The binder covers a largely helical surface of UDP-N-acetylglucosamine 2-epimerase from Bacteroidota, spanning a tyrosine-rich stretch near the start of the chain, several central segments and the C-terminal helix. It is a 72-residue minibinder with three helices and an acidic tail.

Target sequence: MYYASLYYTDRAVRPNDVVETESFVLSSIHRQENTDHKVKLTAVFEALAKIAQKQKVVLPLHPRTVNKLQDFNIVVNKNIQILEPVGYFEIIWLLLNCTCVITDSGGLQKEAFFFKKPCITVREETEWVELVKNGVNFLVGPNKKTIVNTYTDLRNIVFDFKENLYGMGETAKKIINTLVDYK

Starting binder: NRRLERMYMTLLQLLALAIEEEGYTIEEADELYEKIKAKYKNKEDIDKFKELVDKEFGPGFAFDDDDDDDDQ

Predicted structure:
């Protein structure tokens, strides 16, 4: 919901070198199932390169991914802006200001939903099945054509980020109280 | 500490839900954020945070250890 994003704003820090007025896709690819296979990693970065022709791609650095790109001789397209490692304040800013997320991270799928951002999930399976069923998370494998087509299609979708999808408000209240009372 | 930062992100998300769905004010949420942040600082605290949150929301909700940026 829009009011929750105002709560995050005081904590957001824009990463150096990211232009505030330029729309972008946030991407993070780091899981071994993608990075350890030349064919999969190539397909993902070719998809990101194709997307980068239409909209800037901002990609926070992950050392495993950098090493594997070098090992496999995969050239990163110049329109993909690779960032130095970012902290959580910078991730907040990136989530608030991106138009969508493309990732293999389990955590970033959840975070995209809470920041009201559609997510293309580059994995074979996800625990976040309700996000997929409700049309806000798009489970795709590491396949160039599928990733690019999904990105293109989501630009025409009006998303509904239902906040009670998992009974989350009451559960969140319960957890907050438990965290306060513990110790 | 990447796990600590991921914990902070999840805590913000829980408080954002409390604002949107349970009527918490931003001021109440800020107070709770700082109070909980002060209590959960070391490795054992972070592990406990993950245990308590994942118990209610399911595995990996607090944060996903497989997302560790420091893999060797």
């Amino acid at each position: 919901m829009y009011y929750a994003s105002l709560y995050y704003t005081d904590r957001a820090v824009r990463p150096n070198d990211v232009v505030e007025t330029e729309s972008f896709v946030l991407s993070s690819i780091h899981r071994q199932e993608n990075t350890d296979h030349k064919v999969k990693l190539t397909a993902v970065f070719e998809a990101l390169a194709k997307i980068a022709q239409k909209q800037k791609v901002v990609l926070p650095l992950h050392p495993r991914t950098v090493n594997k790109l070098q090992d496999f001789n995969i050239v990163v397209n110049k329109n993909i802006q690779i960032l130095e490692p970012v902290g959580y304040f910078e991730i907040i800013w990136l989530l608030l200001n991106c138009t969508c997320v493309i990732t293999d991270s389990g955590g970033l799928q959840k975070e995209a939903f809470f920041f009201k951002k559609p997510c293309i999930t580059v994995r074979e399976e996800t625990e976040w099945v309700e996000l997929v069923k409700n049309g806000v998370n798009f489970l795709v494998g590491p396949n160039k054509k599928t990733i690019v087509n999904t990105y293109t299609d989501l630009r025409n979708i009006v998303f509904d980020f239902k906040e009670n999808l998992y009974g989350m408000g009451e559960t969140a209240k319960k957890i907050i109280n438990t965290l306060v009372d513990y110790k | 500490n990447r796990r600590l930062e991921r914990m902070y992100m999840t805590l913000l998300q829980l408080l954002a839900l409390a604002i949107e769905e349970e009527g918490y004010t931003i001021e109440e949420a800020d107070e709770l954020y700082e109070k909980i942040k002060a209590k959960y600082k070391n490795k054992e605290d972070i592990d406990k945070f993950k245990e308590l949150v994942d118990k209610e929301f399911g595995p990996g909700f607090a944060f996903d250890d497989d997302d560790d940026d420091d893999d060797q």

All structures and outcomes here are computed, and none has been confirmed by experiment. Each round mutates the current lead, initially the starting binder, and is compared with it. Mutations are always in the binder, and the residues they touch are the target's.

Problem: Q13 in helix 1 hydrogen-bonds to K110 and lies against F114, while A16 touches Y8. What do Q13I and A16G do?

Solution: Predicted binding is improved, and both mutations enter the current lead. I13 contacts M1 and F114, G16 only grazes Y3, and binder R6 gains a salt bridge to E111. A nonpolar neighbour may suit F114, though the two mutations cannot be separated.

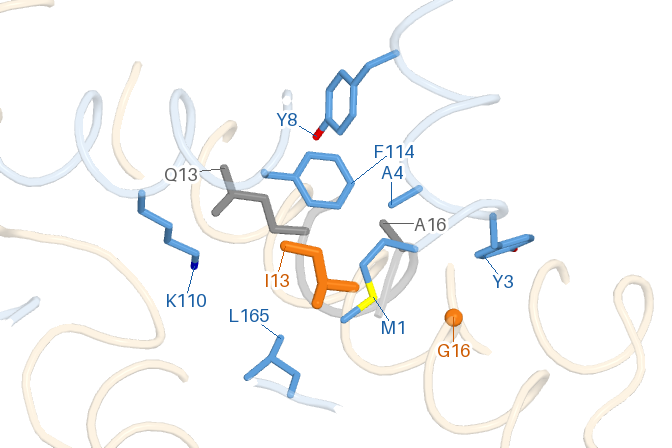
Q13I and A16G near target M1, Y8, K110 and F114, with old side chains gray, new ones orange and target residues blue. These views use one predicted model apiece and draw its polar contacts as dashes; the description keeps to bonds found in a majority of the models.

Problem: L12 in helix 1 contacts Y3, A4, Y7 and Y8. In the tail, F61 touches W128 and bonds to K110 through its backbone. How do L12Y and F61H fare?

Solution: Predicted binding is essentially unchanged, so neither is kept. The binder shifts, with Y12 reaching R11, F89 and I92 and hydrogen-bonding to Y7, while H61 trades K110 for E127. Gains and losses may cancel.

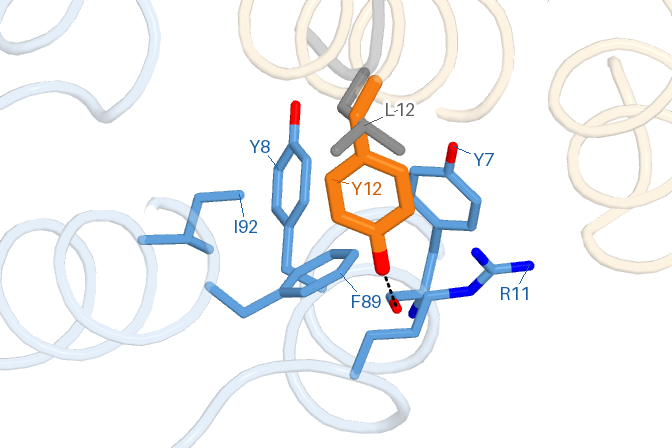
L12Y beside target Y7, Y8, R11, F89 and I92, with the old binder laid onto the new pose.

Problem: What follows from L12F at that tyrosine-lined site, together with E56S, which replaces a helix 3 residue that touches I175 and forms a salt bridge with K174?

Solution: Again predicted binding is about unchanged, and the current lead stands. F12 meets Y7, Y8, R11 and I92, while S56 retains only I175. The site seems to accept a ring, and the salt bridge appears dispensable in this pairing.

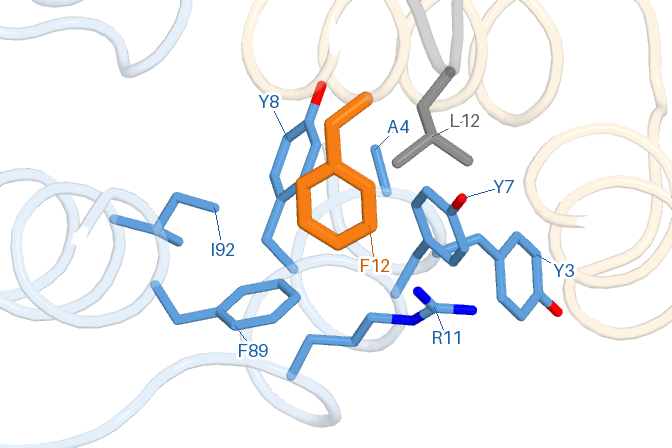
L12F among target Y3, Y7, Y8, R11 and I92.

Problem: L14 in helix 1 rests on A172 and I176, and K39 in helix 2 bonds to the backbone of V180 and Y182. What is the effect of L14K with K39R?

Solution: Predicted binding is sharply reduced, and both are dropped. In a shifted pose, K14 touches only I175, while R39 lies against Y182 and bonds to the K183 backbone. A charge on the greasy face of the target's C-terminal helix is a plausible cause.

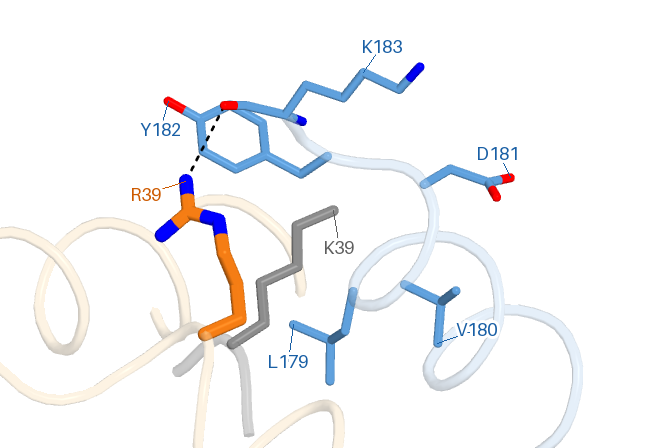
K39R near target V180, Y182 and K183.

Problem: L12 sits among the target's tyrosines, and D66 in the tail forms a salt bridge with R31. How does the binder respond to L12E and D66Q?

Solution: The pair is rejected, with predicted binding reduced. E12 hydrogen-bonds to Y8 but loses Y3, A4 and Y7, and Q66 merely brushes H30 and R31. Lost nonpolar contact, the lost salt bridge or both could be responsible.

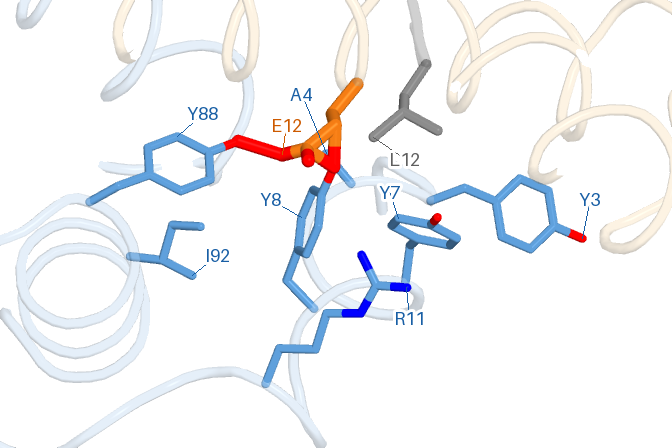
L12E near target Y3, A4, Y7 and Y8.

Problem: L14 contacts A172 and I176, and D30 in helix 2 hydrogen-bonds to Y3. What happens with L14F and D30K?

Solution: Predicted binding is reduced, so the current lead stays. F14 keeps both partners and adds I175, but K30 touches Y3 without the hydrogen bonds. Binder L15 and A29 also lose Y3, so a loosened hold on that tyrosine may matter more than the new ring.

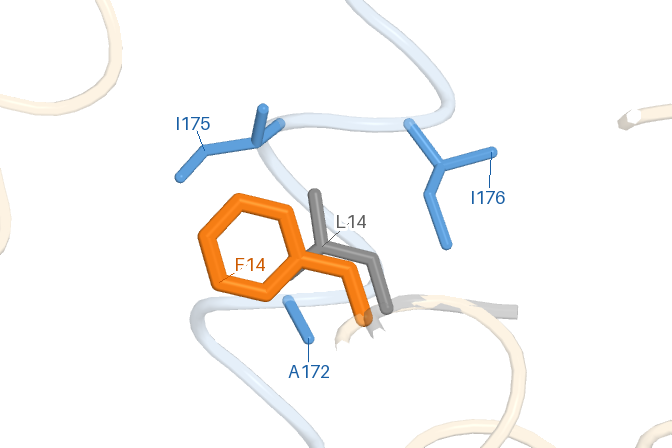
L14F against target A172, I175 and I176.

Problem: I36 in helix 2 covers L179 and V180, while F57 in helix 3 covers M168, T171 and I175. What comes of I36K and F57A?

Solution: Predicted binding is greatly reduced, and neither survives. The pose moves, K36 loses V180 while bonding to the backbone of L179 and Y182, and A57 scarcely reaches its partners. The new hydrogen bonds apparently cannot replace two large hydrophobic side chains.

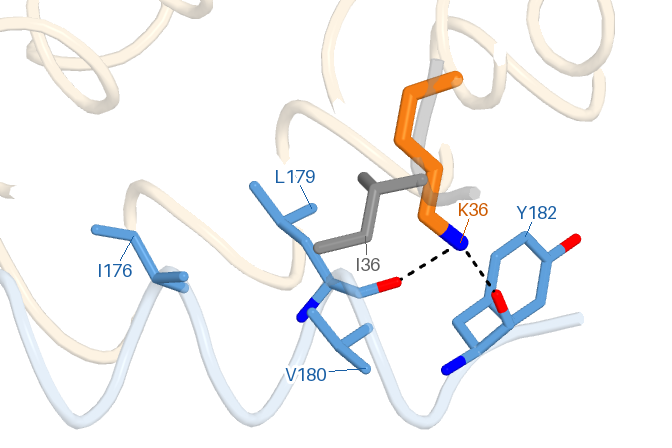
I36K beside target L179, V180 and Y182.

Problem: E21 in helix 1 touches G167 and G169 and bonds to the G169 backbone. What does E21Q do alone?

Solution: Predicted binding is improved, and Q21 joins the current lead. It keeps the G169 bond, while binder M9 gains I91 and I92. An amide can bond to backbone without burying a charge, which may help on a stretch flanked by the target's acidic E163 and E170.

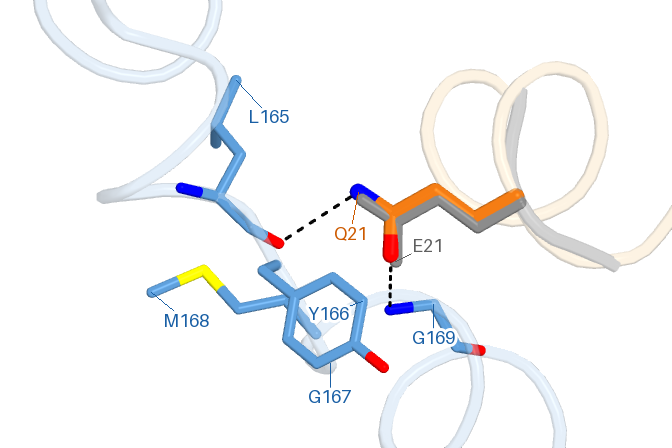
E21Q by target G167, M168 and G169, with the old binder laid onto the new pose.

Problem: L14 now contacts A172, I175 and I176, whereas D66 hardly reaches R31. How do L14K and D66S turn out?

Solution: Both are discarded, as predicted binding is severely reduced. K14 retains only I175, and S66 skims R31 and E127. Since D66 contributes little contact and both designs with L14K suffer heavily, the lysine is the likelier cause.

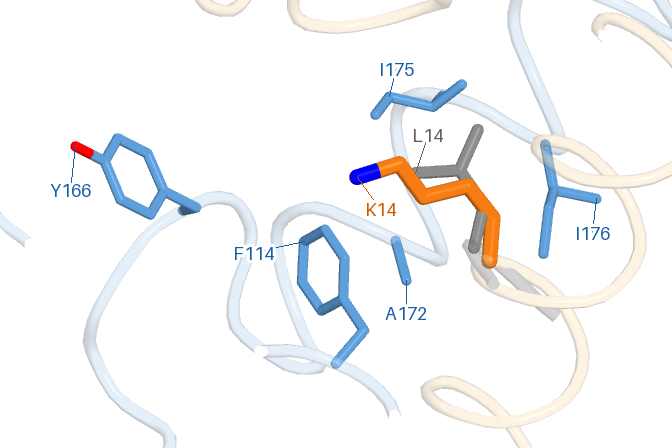
L14K near target A172, I175 and I176.

Problem: E5 in helix 1 lies against Y88, and F49 in helix 3 against L179. What do E5L and F49Y bring?

Solution: They leave predicted binding reduced and are not kept. L5 touches G87 as well as Y88, and Y49 still meets L179. These contacts do not explain the drop, though a hydroxyl may fit poorly in the nonpolar surroundings of position 49.

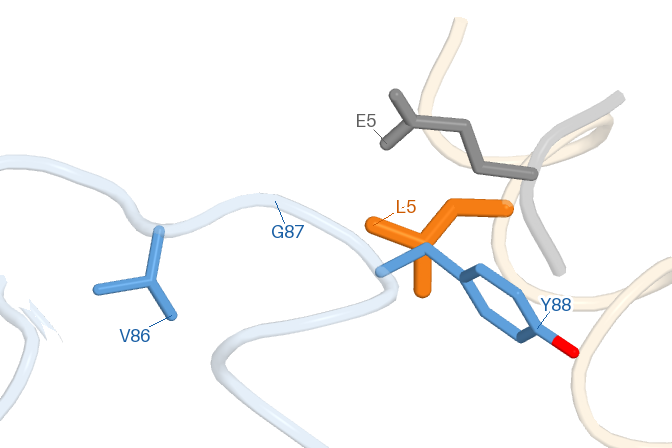
E5L beside target V86, G87 and Y88.

Problem: Y40, in the loop after helix 2, rests on L179 and Y182 and bonds to the L179 backbone. F49 also touches L179. What results from Y40K and F49M?

Solution: Predicted binding is strongly reduced, and the current lead remains. K40 contacts Y182 and bonds to its backbone but leaves L179, which M49 still touches. Removing two rings probably weakens the enclosure around that leucine.

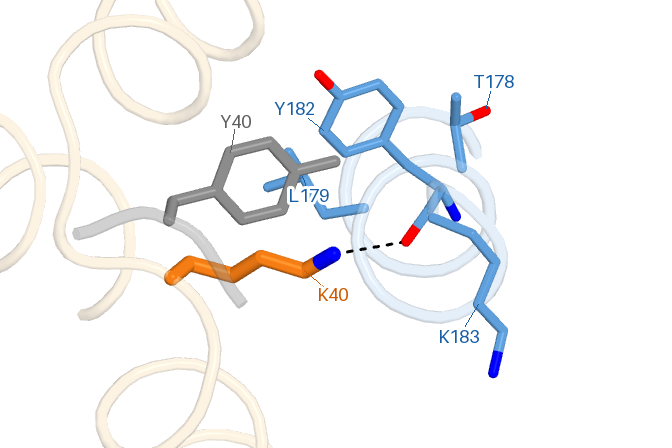
Y40K near target L179, Y182 and K183.

Problem: In helix 1, I13 contacts E111 and F114, and L17 contacts F114, M168 and A172. What is the effect of I13V and L17T?

Solution: Predicted binding is virtually unchanged, and neither is adopted. The binder repositions, with V13 on F114 and T17 on M168 and A172. Smaller branched side chains seem tolerable here.

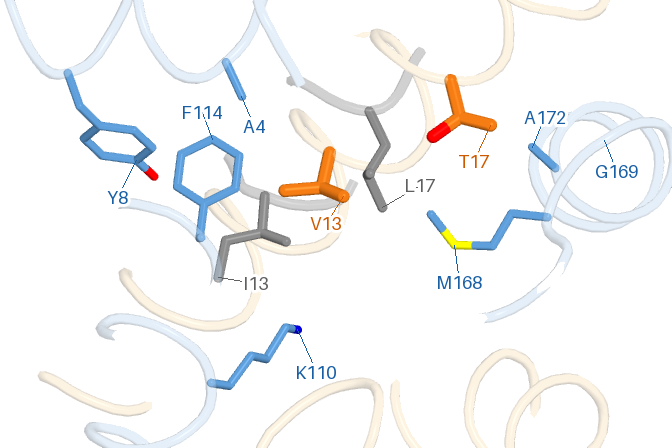
I13V and L17T near target F114, M168 and A172.

Problem: Starting again from I13 against E111 and F114, what does I13M do by itself?

Solution: Predicted binding is reduced, so isoleucine stays. M13 touches M1 and F114, just as I13 does in the first round, so the partners alone do not explain it. The site may prefer a compact, branched side chain to a long, flexible one.

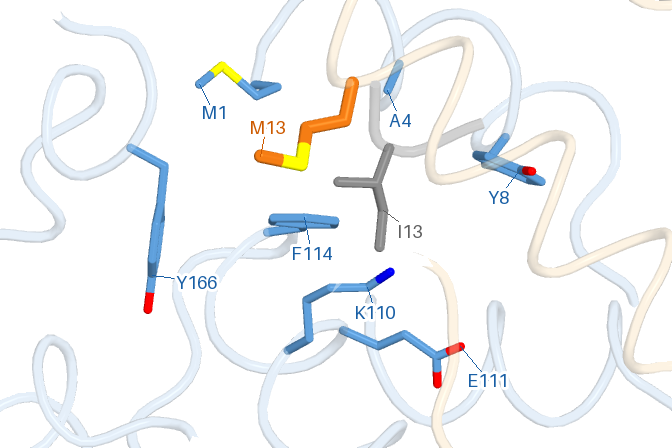
I13M near target M1, E111 and F114.

Problem: L12 now touches Y7, Y8, R11 and I92, while D70 in the tail has no lasting target contact. How do L12I and D70Q perform?

Solution: Predicted binding is improved, and both pass into the current lead. I12 nestles against Y3, A4, Y7 and Y8, and Q70 also lacks a lasting partner. Isoleucine's fit among the tyrosines may be the reason, though removing a negative charge could contribute.

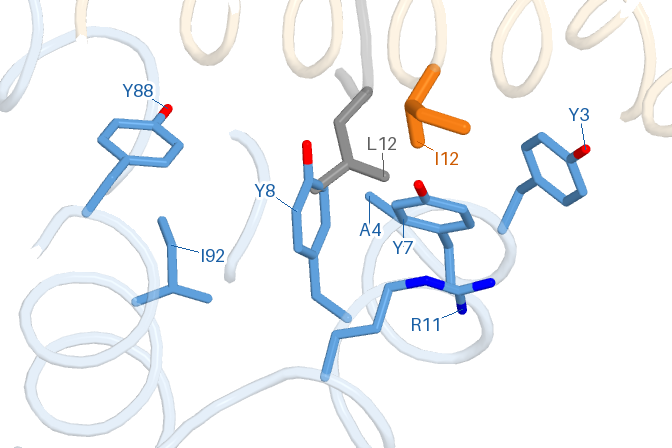
L12I among target Y3, A4, Y7 and Y8.

Problem: V53 in helix 3 touches I175, and A62 in the tail bonds to K110 through its backbone. What follows from V53F and A62K?

Solution: Predicted binding is markedly reduced, and both are set aside. The two contacts persist, but the pose shifts and binder R2 loses V86 and Y88. The bulky ring may crowd I175, or the new lysine may be repelled by target K110.

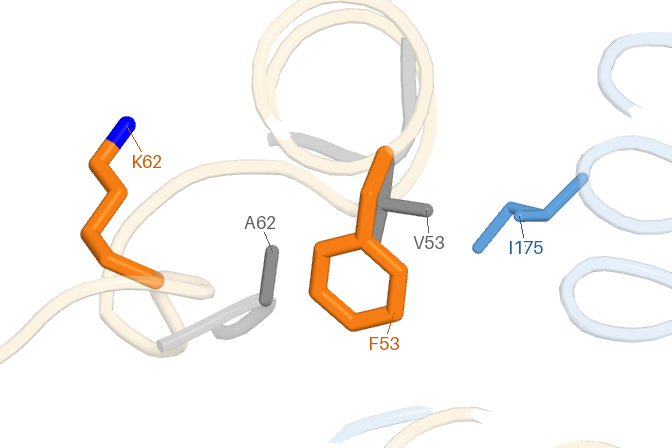
V53F and A62K with target I175, the old binder laid onto the new pose.

Problem: K35 in helix 2 lies against V180, and F57 contacts Y166, G167, T171 and I175. What do K35E and F57M do?

Solution: With predicted binding reduced, neither is carried forward. E35 only grazes V180, and M57 keeps just T171 and I175. Together with the round containing F57A, this suggests that the ring fills space that smaller side chains cannot.

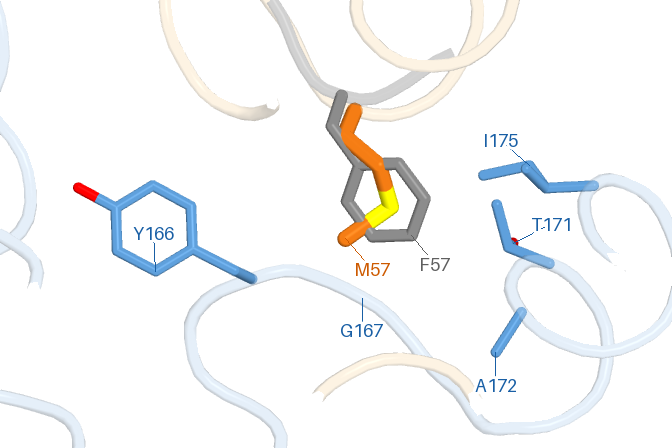
F57M near target Y166, G167, T171 and I175.

Problem: A29 in helix 2 touches Y3. D45 in helix 3 hydrogen-bonds to Y182 and forms a salt bridge with K183. How do A29M and D45F fare?

Solution: Predicted binding is steeply reduced, and the current lead holds. In an altered pose, M29 meets Y7, and F45 lies on L179 and Y182 with neither polar bond. Losing those bonds or crowding Y3 could account for it.

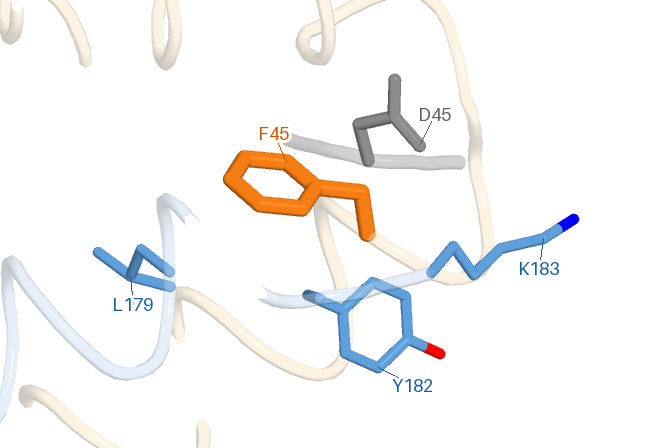
D45F beside target L179, Y182 and K183.

The best design carries L12I, Q13I, A16G, E21Q and D70Q. Its predicted binding is greatly improved over the start, and its interface is modelled with confidence.

Final binder: NRRLERMYMTLIILLGLAIEQEGYTIEEADELYEKIKAKYKNKEDIDKFKELVDKEFGPGFAFDDDDDDQDQ

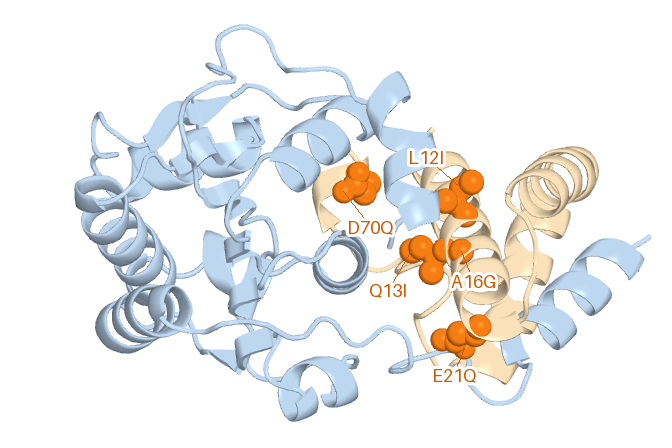
The final complex, with the target pale blue, the binder pale orange and side chains that differ from the start as orange spheres.

The predictions favor hydrophobic cover for the target's C-terminal helix, especially I175, I176, L179 and V180, supplied by binder L14, I36 and V53 and rings at 40, 49 and 57. They favor branched nonpolar side chains at binder 12, among target Y3, Y7 and Y8, and at 13, against F114. Around these patches, they favor neutral glutamine at binder 21 for backbone hydrogen bonds, with D30 facing target Y3 and D45 facing Y182 and K183.

They argue against charges at binder 12, 14, 36 and 40, methionine at 13, smaller side chains at 57 and extra bulk at 29 or 53. Only E21Q and I13M are tested alone, so the other preferences remain inferences from paired mutations.